The target is a glyoxalase from Sphingomonadaceae.

Target sequence: MKLGTVTFFARDVDALAGFYTAALGLSPTVDDPPRYREVGAGGANIGFAAQAAYQTLCLEDEANPTGLRNILTFALPDANGMTDAVLRAVGCGAAVVRSPYSTHFGSMMAVLRDPEGNVFRLNAPLNADRPA

Starting nanobody, numbered sequentially along the chain: QVQLQESGGGLVQAGGSLRLSCAASGSTFNIIFTGWYRQAPGKQRELVAAIRPDGVTAYANSVKGRFTISRDNAANTVYLQMNSLKPEDTAVYYCNVLQRIGALKFKYYWGQGTQVTVSS

The predicted pose of the binder on its target:
């Protein structure tokens, strides 16, 4: 068993999928507008489903979620690209939740919010010439 | 197709100011991102300032408070006002735009660059 897809219920499928394509350089894998789009994220894909999918999946009572339930983490090859990645994401529509910071585990992380309020992280090793 | 023309570079003493311009021409519809990059000799190109269509701006920490990105929509021109220049700001400065040409289709365009040299 392997993870195939993580799916967001998007308010605007084109705009949200477009954000991840533009900000993070992810490539389209499924193109079924207006109901669904999908982009590649390495080992798994990210799906963007229209609000009508709540009804299709028998999840109508869940259509107005509150609070954070998930965080996706995207890996950078090294910390040298972190500032550029954050600025590019903000320039494409993100907001910064937490500016880049060092962890005790030898990584750098940043916390961002996409245009629909989903939270994601950027993570990079502090030393590109690993292993540390 | 979008064509970008940078101007305003030159030689300036430390503490001085320059204003860079990036004039866009051609099919300039649906530009969703404009940024100023710079590249110093022997270094990787870095994004220093960006502006969104809604007017939100972002800056690298190294230039925050000294550089201001702005846009004149009537002239299809983006500016970088660079104040309190340091020798470390010496680089070729490039304008970059991202154009949305379809729902998930984007094109990048780059200018030819303009040299900024800050002397001690």
């Amino acid at each position: 068993m392997k993870l195939g897809t993580v799916t967001f219920f998007a308010r605007d499928v084109d705009a949200l999928a477009g954000f991840y394509t533009a900000a993070l350089g992810l490539s389209p894998t499924v193109d079924d507008p207006p109901r669904y789009r999908e982009v590649g994220a390495g080992g798994a894909n990210i799906g963007f489903a229209a609000q009508a999918a709540y009804q299709t999946l028998c999840l109508e009572d869940e259509a107005n979620p509150t609070g954070l339930r998930n965080i996706l983490t995207f890996a950078l090859p090294d910390a040298n690209g972190m500032t550029d990645a954050v600025l590019r994401a903000v320039g494409c529509g993100a907001a910064v939740v937490r500016s880049p910071y060092s962890t005790h585990f030898g990584s750098m992380m940043a916390v961002l919010r996409d245009p629909e309020g989903n939270v994601f992280r950027l993570n990079a090793p502090l030393n590109a010439d690993r292993p540390a | 197709q979008v064509q970008l023309q940078e101007s305003g570079g030159g030689l300036v003493q430390a503490g001085g100011s320059l204003r860079l311009s990036c004039a866009a021409s051609g099919s300039t519809f649906n530009i969703i991102f404009t940024g100023w990059y710079r590249q110093a000799p022997g270094k990787q190109r870095e994004l220093v300032a960006a502006i969104r269509p809604d007017g939100v701006t972002a800056y690298a920490n190294s230039v925050k408070g000294r550089f201001t990105i702005s846009r004149d929509n009537a002239a299809n021109t983006v500016y970088l006002q660079m104040n309190s220049l340091k020798p470390e700001d010496t680089a070729v400065y490039y304008c970059n735009v991202l154009q949305r040409i379809g729902a998930l289709k984007f094109k990048y365009y780059w200018g030819q660059g303009t040299q900024v040299t800050v002397s001690s």

All structures and binding changes described here are predictions of a computational model, not experimental observations.

## Variant 1: position 100

The mutation is R to A at position 100, in the binder's CDR3 loop, where R100 hydrogen-bonds to the backbone of target D14. It is predicted to be strongly deleterious, so the starting design remains the parent, the design on which further mutations are made.

The model finds no reliable placement for this variant, leaving no new contacts to inspect. Alanine removes both reach and positive charge, and either could matter.

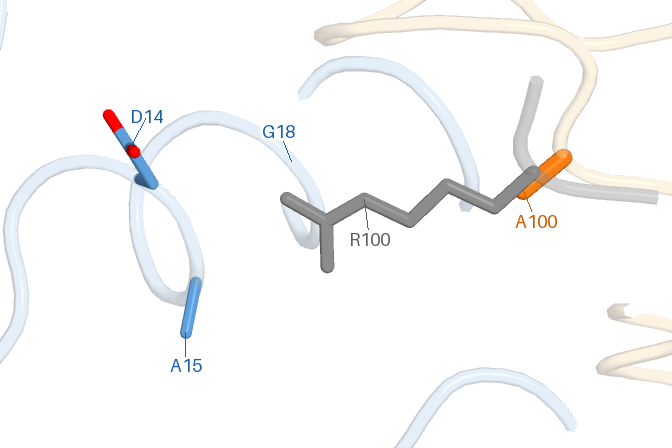
R to A at binder position 100, with the old side chain in gray, the new one in orange and target D14, A15 and G18 in blue. Throughout, dashed lines are the polar contacts of just the one model drawn; some don't hold up in repeat predictions, and the text doesn't count them.

## Variant 2: positions 100 and 104

Two CDR3 mutations come together: R to P at position 100 and L to F at position 104. In the parent, R100 bonds to target D14, while L104 rests against target A17, G18, P28 and R37. The result is a large predicted loss, and neither is kept.

No convincing complex emerges. Proline may constrain the loop badly, or phenylalanine may be too bulky, but their effects cannot be separated.

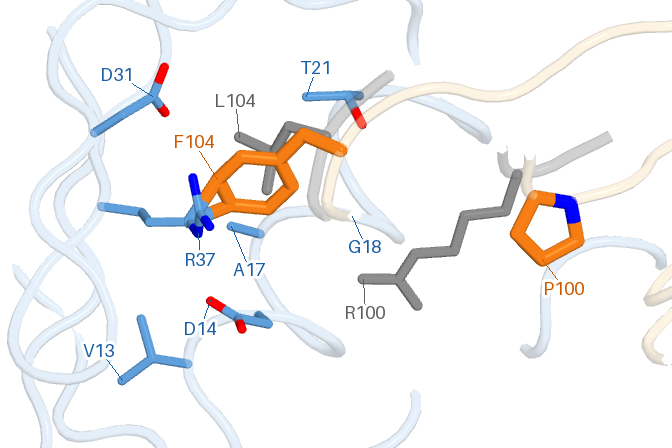
R to P at position 100 and L to F at position 104, near target D14, A17, G18 and R37.

## Variant 3: position 104

Here the only mutation is L to M at position 104, replacing the leucine that lies against target A17, G18, P28 and R37. By the model, this variant is less likely to bind, and the parent stands.

M104 touches the same target residues, so the contacts do not explain the loss. One possibility is that flexible methionine costs more to hold in place than branched leucine.

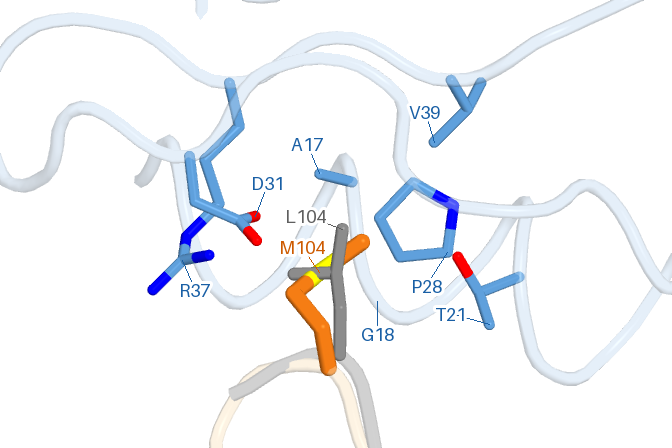
L to M at position 104, among target A17, G18, P28 and R37.

## Variant 4: position 106

The mutation F to N at position 106 replaces a CDR3 ring that covers G18, T21 and A22 on a target helix. A large loss is predicted, and F106 stays.

The variant cannot be docked with confidence. Small residues such as glycine and alanine leave a shallow surface on a helix, which a broad nonpolar ring probably covers much better than a short polar amide.

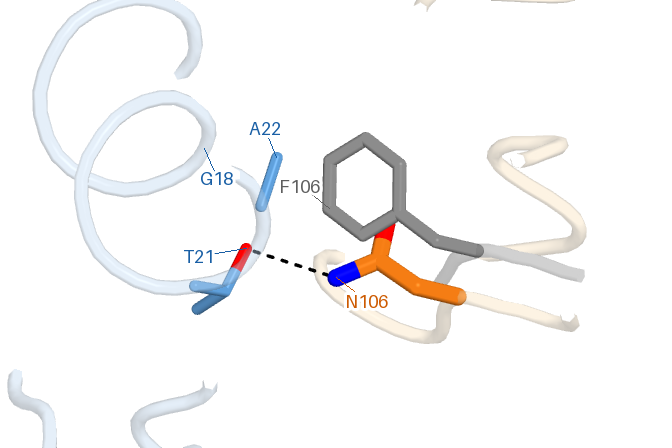
F to N at position 106, facing target G18, T21 and A22.

## Variant 5: positions 32 and 106

This variant pairs I to L at position 32, in CDR1, with F to M at position 106. I32 only grazes target A22 and G91, whereas F106 sits on target G18, T21 and A22. The pair is predicted to be strongly deleterious and is dropped.

Its bound arrangement is uncertain. Methionine is nonpolar but lacks a flat face, so ring shape may matter at position 106, although neither mutation is tested alone.

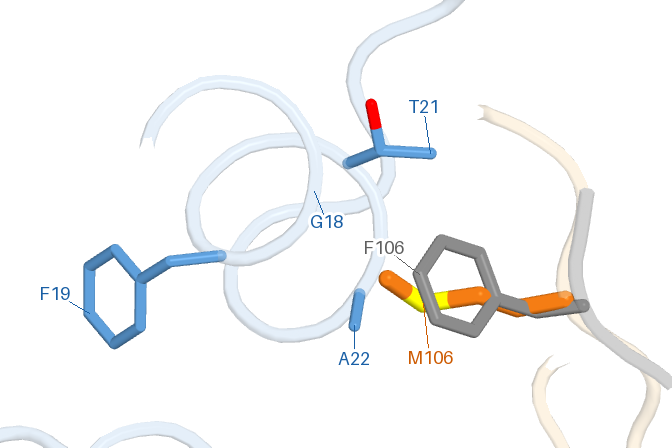
F to M at position 106, superimposed on the parent's pose beside target G18, F19, T21 and A22.

## Variant 6: positions 32 and 98

Now I to L at position 32 accompanies L to Y at position 98, in CDR3. I32 brushes target A22 and G91, and L98 packs against target A22. The combination is predicted to be beneficial and becomes the parent.

Y98 keeps the packing on target A22, reaches target C92, and hydrogen-bonds to the target's A22 backbone and R88. L32 also meets target C92, and binder F33 adds contacts with target R88 and C92. Tyrosine plausibly helps by spanning two target helices with a ring that packs and a hydroxyl that bonds, though L32 may contribute.

Some contacts disappear: binder L47 leaves target R88, L104 leaves target G18, and R100 loses its bond to target D14. That bond is therefore dispensable here, and may not fully explain variant 1.

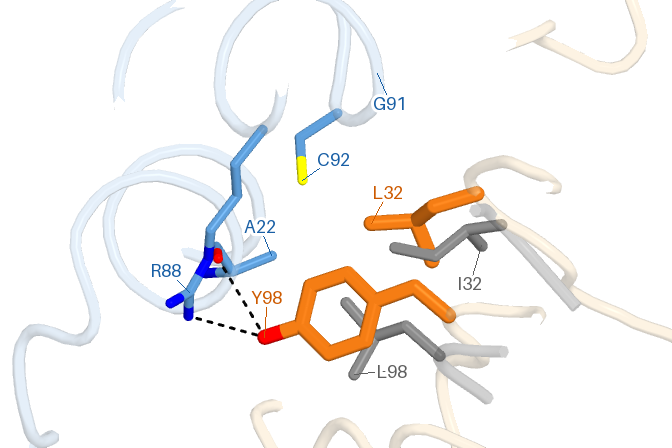
L to Y at position 98 and I to L at position 32, with target A22, R88, G91 and C92.

## Variant 7: positions 32 and 33

Both mutations lie in CDR1: L to F at position 32 and F to Y at position 33. L32 contacts target C92, and F33 lies against target R88, G91 and C92. The model makes this variant far less likely to bind, so it is set aside.

No dependable structure results. A ring at position 32 could crowd the end of the target helix, or the hydroxyl at position 33 could be buried without a partner.

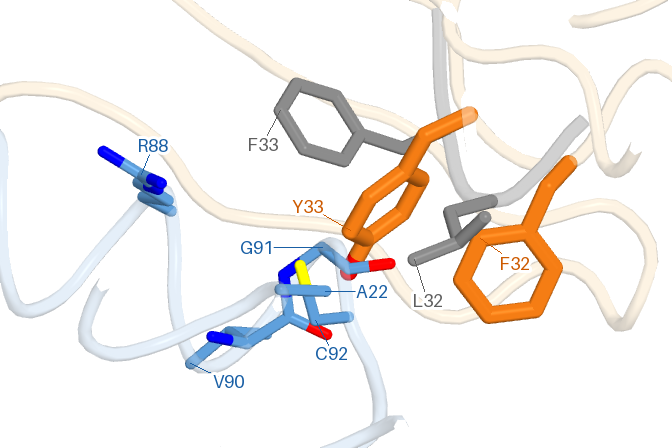
L to F at position 32 and F to Y at position 33, overlaid on the parent's pose near target A22, R88, G91 and C92.

## Variant 8: position 106

With F to R at position 106, a charged side chain replaces the ring over target G18, T21 and A22. The predicted loss is large, and the parent is unchanged.

The model settles on no clear binding mode. This patch offers arginine no opposite charge. Together with the asparagine and methionine variants, the result suggests a preference for a flat, nonpolar ring.

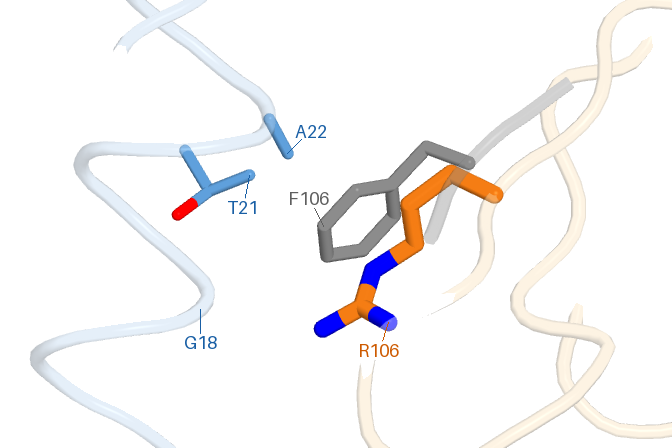
F to R at position 106, placed on the parent's pose against target G18, T21 and A22.

## Variant 9: positions 29 and 104

This variant combines F to D at position 29, in CDR1, with L to M at position 104. F29 has no consistent contact with the target, and L104 now touches target A17, P28 and R37. A gain is predicted, and both mutations pass into the new parent.

M104 keeps those contacts and recovers target G18, while binder L32 loosens from target C92. D29 makes no lasting contact either. Since methionine alone is a predicted loss in variant 3, it may fit better in this altered background, or D29 may help indirectly. The contacts cannot decide between these readings.

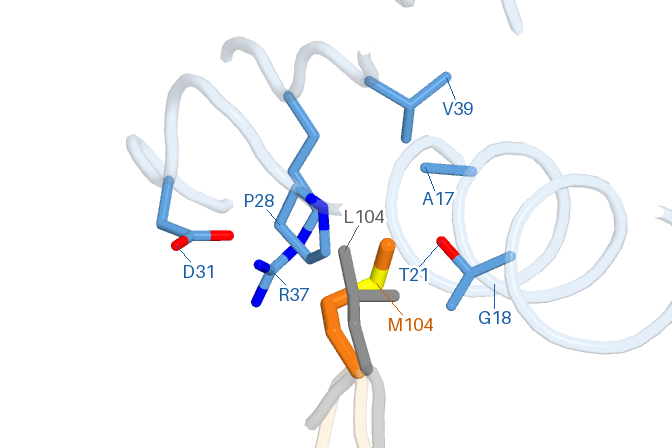
L to M at position 104, beside target A17, G18, P28 and R37.

## Variant 10: position 32

The mutation is L to H at position 32, where leucine now only skims target A22, G91 and C92. It is predicted to be strongly deleterious, and L32 is retained.

There is no trustworthy complex to examine, and such light contacts hardly explain so large an effect. Leucine may support the binder's loops in a way that a polar ring cannot.

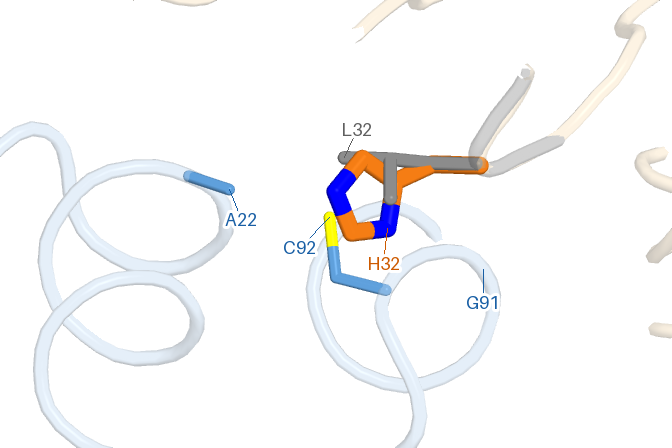
L to H at position 32, near target A22, G91 and C92.

## Variant 11: positions 32 and 108

Here L to S at position 32 joins Y to F at position 108, in CDR3. L32 lightly touches target A22, G91 and C92. Y108, initially hydrogen-bonded to target R88, now only brushes it. By the model, binding is far less likely, and both mutations are discarded.

The binder's placement is unresolved. Serine gives up nonpolar bulk and phenylalanine gives up a hydroxyl, and either could be responsible.

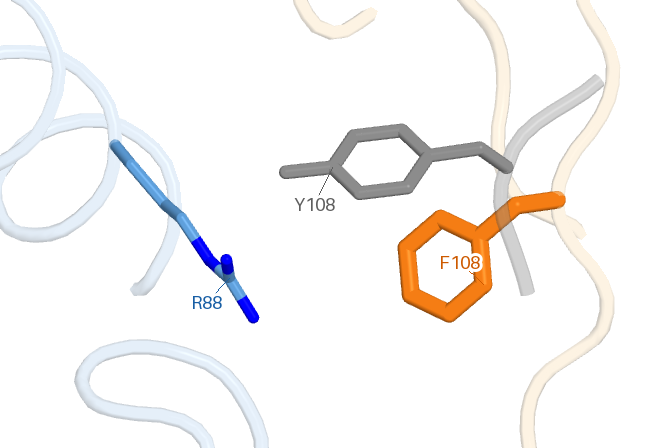
Y to F at position 108, superimposed on the parent's pose next to target R88.

## Variant 12: positions 32 and 108

The same sites change differently: L to G at position 32 and Y to L at position 108. The old residues make only glancing contacts, L32 with target A22, G91 and C92, and Y108 with target R88. A large predicted loss leaves the parent in place.

Without a reliable structure, the cause stays open. Glycine may make CDR1 too flexible, while leucine offers no polar partner to target R88.

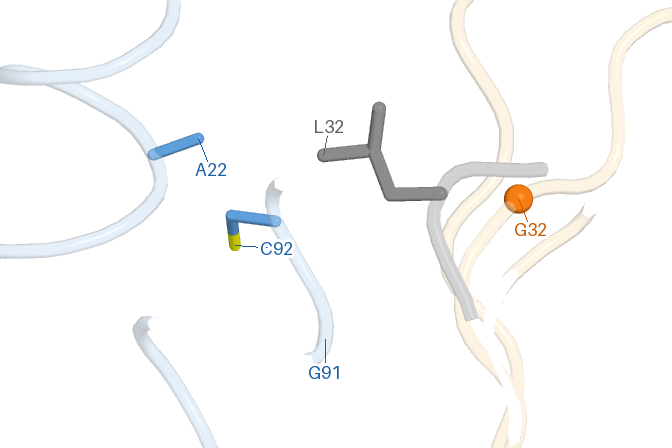
L to G at position 32, overlaid on the parent's pose with target A22, G91 and C92.

## Variant 13: position 108

The single mutation Y to D at position 108 replaces the ring that grazes target R88. It is predicted to be beneficial, and this variant becomes the parent.

D108 forms a salt bridge with target R88. That arginine also trades its hydrogen bond with binder Y98 for one with Y37, in the binder's framework, and regains packing with binder L47. Because the mutation comes alone, the gain belongs to it. The likely reason is that a negative charge holds the arginine where the framework can engage it too.

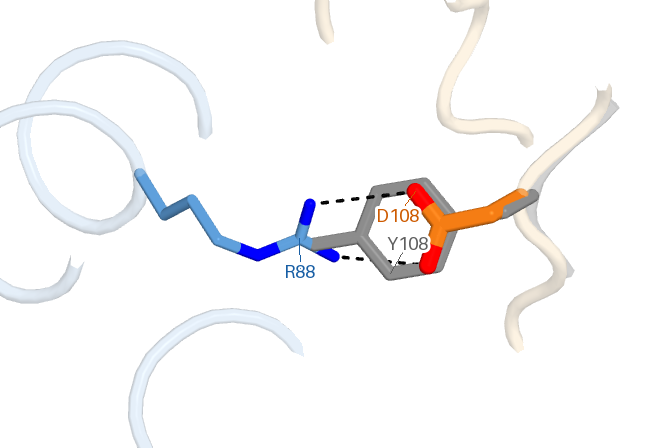
Y to D at position 108, beside target R88.

## Variant 14: position 59

In CDR2, Y to V at position 59 alters a residue in marginal contact with target L87. The mutation is predicted to be neutral and is not carried forward.

V59 touches target L87 just as lightly. Exchanging a large ring for a small branched group with little effect suggests that this side chain contributes little to the interface.

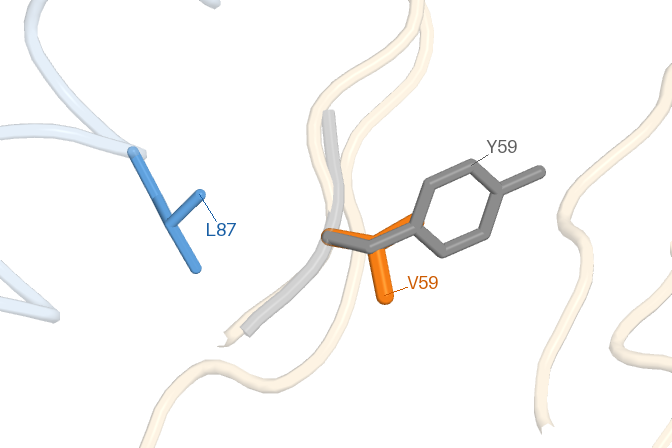
Y to V at position 59, near target L87.

## Variant 15: positions 98 and 104

This variant has Y to I at position 98 and M to L at position 104. Y98 bonds to the backbone of target A22 and packs against target A22 and C92, while M104 covers target A17, G18, P28 and R37. The pair brings a large predicted loss and is not adopted.

The model cannot place it securely. Isoleucine lacks tyrosine's reach and hydroxyl, and earlier parents tolerate L104, so position 98 is the likelier cause, though it is not isolated.

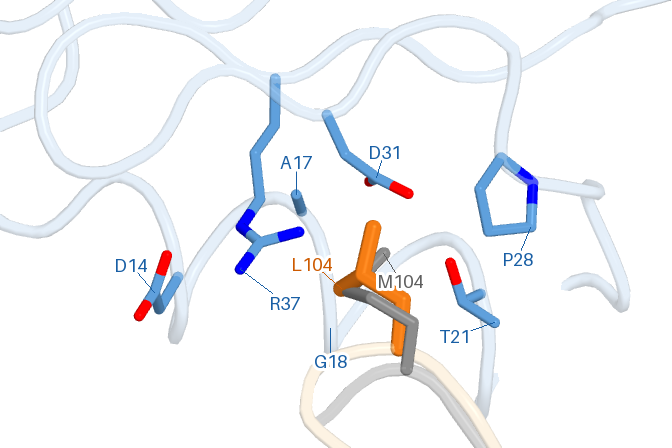
M to L at position 104, among target A17, G18, P28 and R37.

## Variant 16: position 52

The mutation is R to W at position 52, in CDR2. R52 hydrogen-bonds to the backbone of target V90 and lies against target G91 and G93. The model rates the variant far less likely to bind, so R52 stays.

No well-defined complex is found. Backbone carbonyls are often exposed where a helix ends, and flexible arginine can probably reach them in a way that rigid tryptophan cannot.

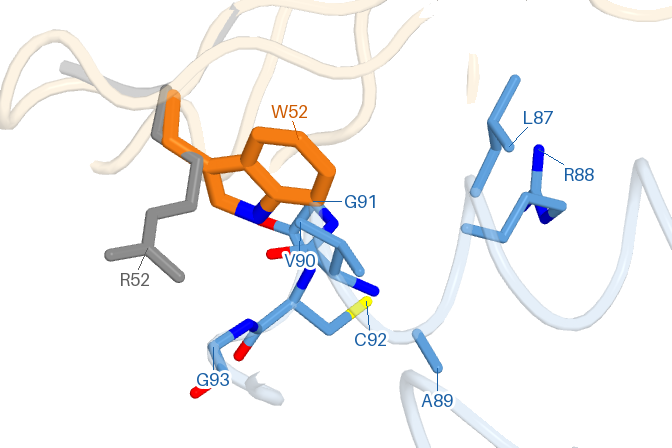
R to W at position 52, placed on the parent's pose near target V90, G91 and G93.

## Variant 17: positions 32 and 98

Here L to R at position 32 comes with Y to H at position 98. L32 skims target A22, G91 and C92, while Y98 packs against target A22 and C92 and bonds to the former's backbone. The combination is predicted to be strongly deleterious, and the parent holds.

The binding geometry is uncertain. Arginine may bring charge into a largely nonpolar spot, and histidine may be too short to replace tyrosine's bond.

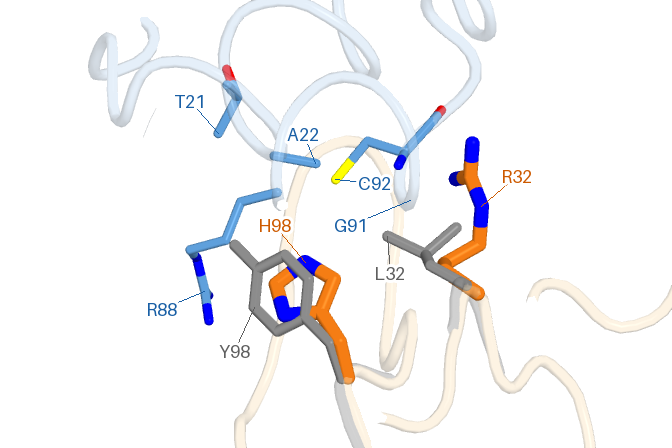
L to R at position 32 and Y to H at position 98, overlaid on the parent's pose with target A22, R88, G91 and C92.

## What the predictions favor

The best design is variant 13, which the model finds far more likely to bind than the start. It carries F to D at position 29, I to L at position 32, L to Y at position 98, L to M at position 104 and Y to D at position 108, and its interface is predicted with confidence.

Final sequence: QVQLQESGGGLVQAGGSLRLSCAASGSTDNILFTGWYRQAPGKQRELVAAIRPDGVTAYANSVKGRFTISRDNAANTVYLQMNSLKPEDTAVYYCNVYQRIGAMKFKDYWGQGTQVTVSS

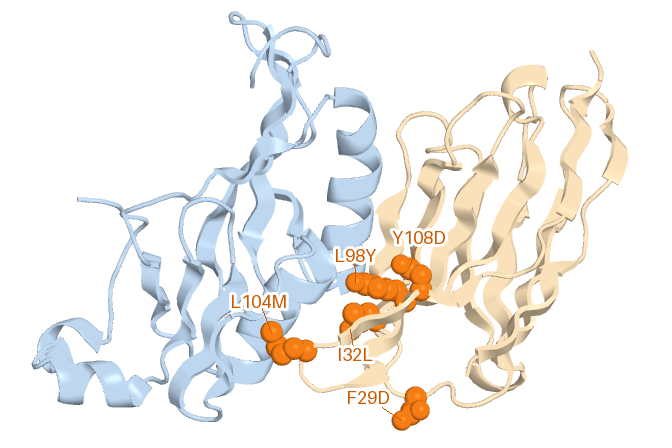
The final complex, with the target in pale blue, the binder in pale orange and the side chains that differ from the start as orange spheres.

On the target helix carrying A17 to A22, the predictions favor nonpolar cover: a flat ring at binder position 106, and methionine or leucine at 104, depending on the background. They favor tyrosine at binder position 98, linking target A22 and C92.

On the other contacted helix, target R88 is best served by a negative charge at binder position 108, supported by binder F33, Y37 and L47. L47 also makes a backbone hydrogen bond with target D84. At the helix end, binder A58 packs against target V90, and a long hydrogen-bond donor, binder R52, reaches its backbone.

The predictions argue against removing the ring at binder position 106, placing tryptophan at 52 or shortening Y98, though that last change is only tested in pairs. They also favor keeping binder L32 and R100, a reminder that a residue with little direct contact is not necessarily free to change.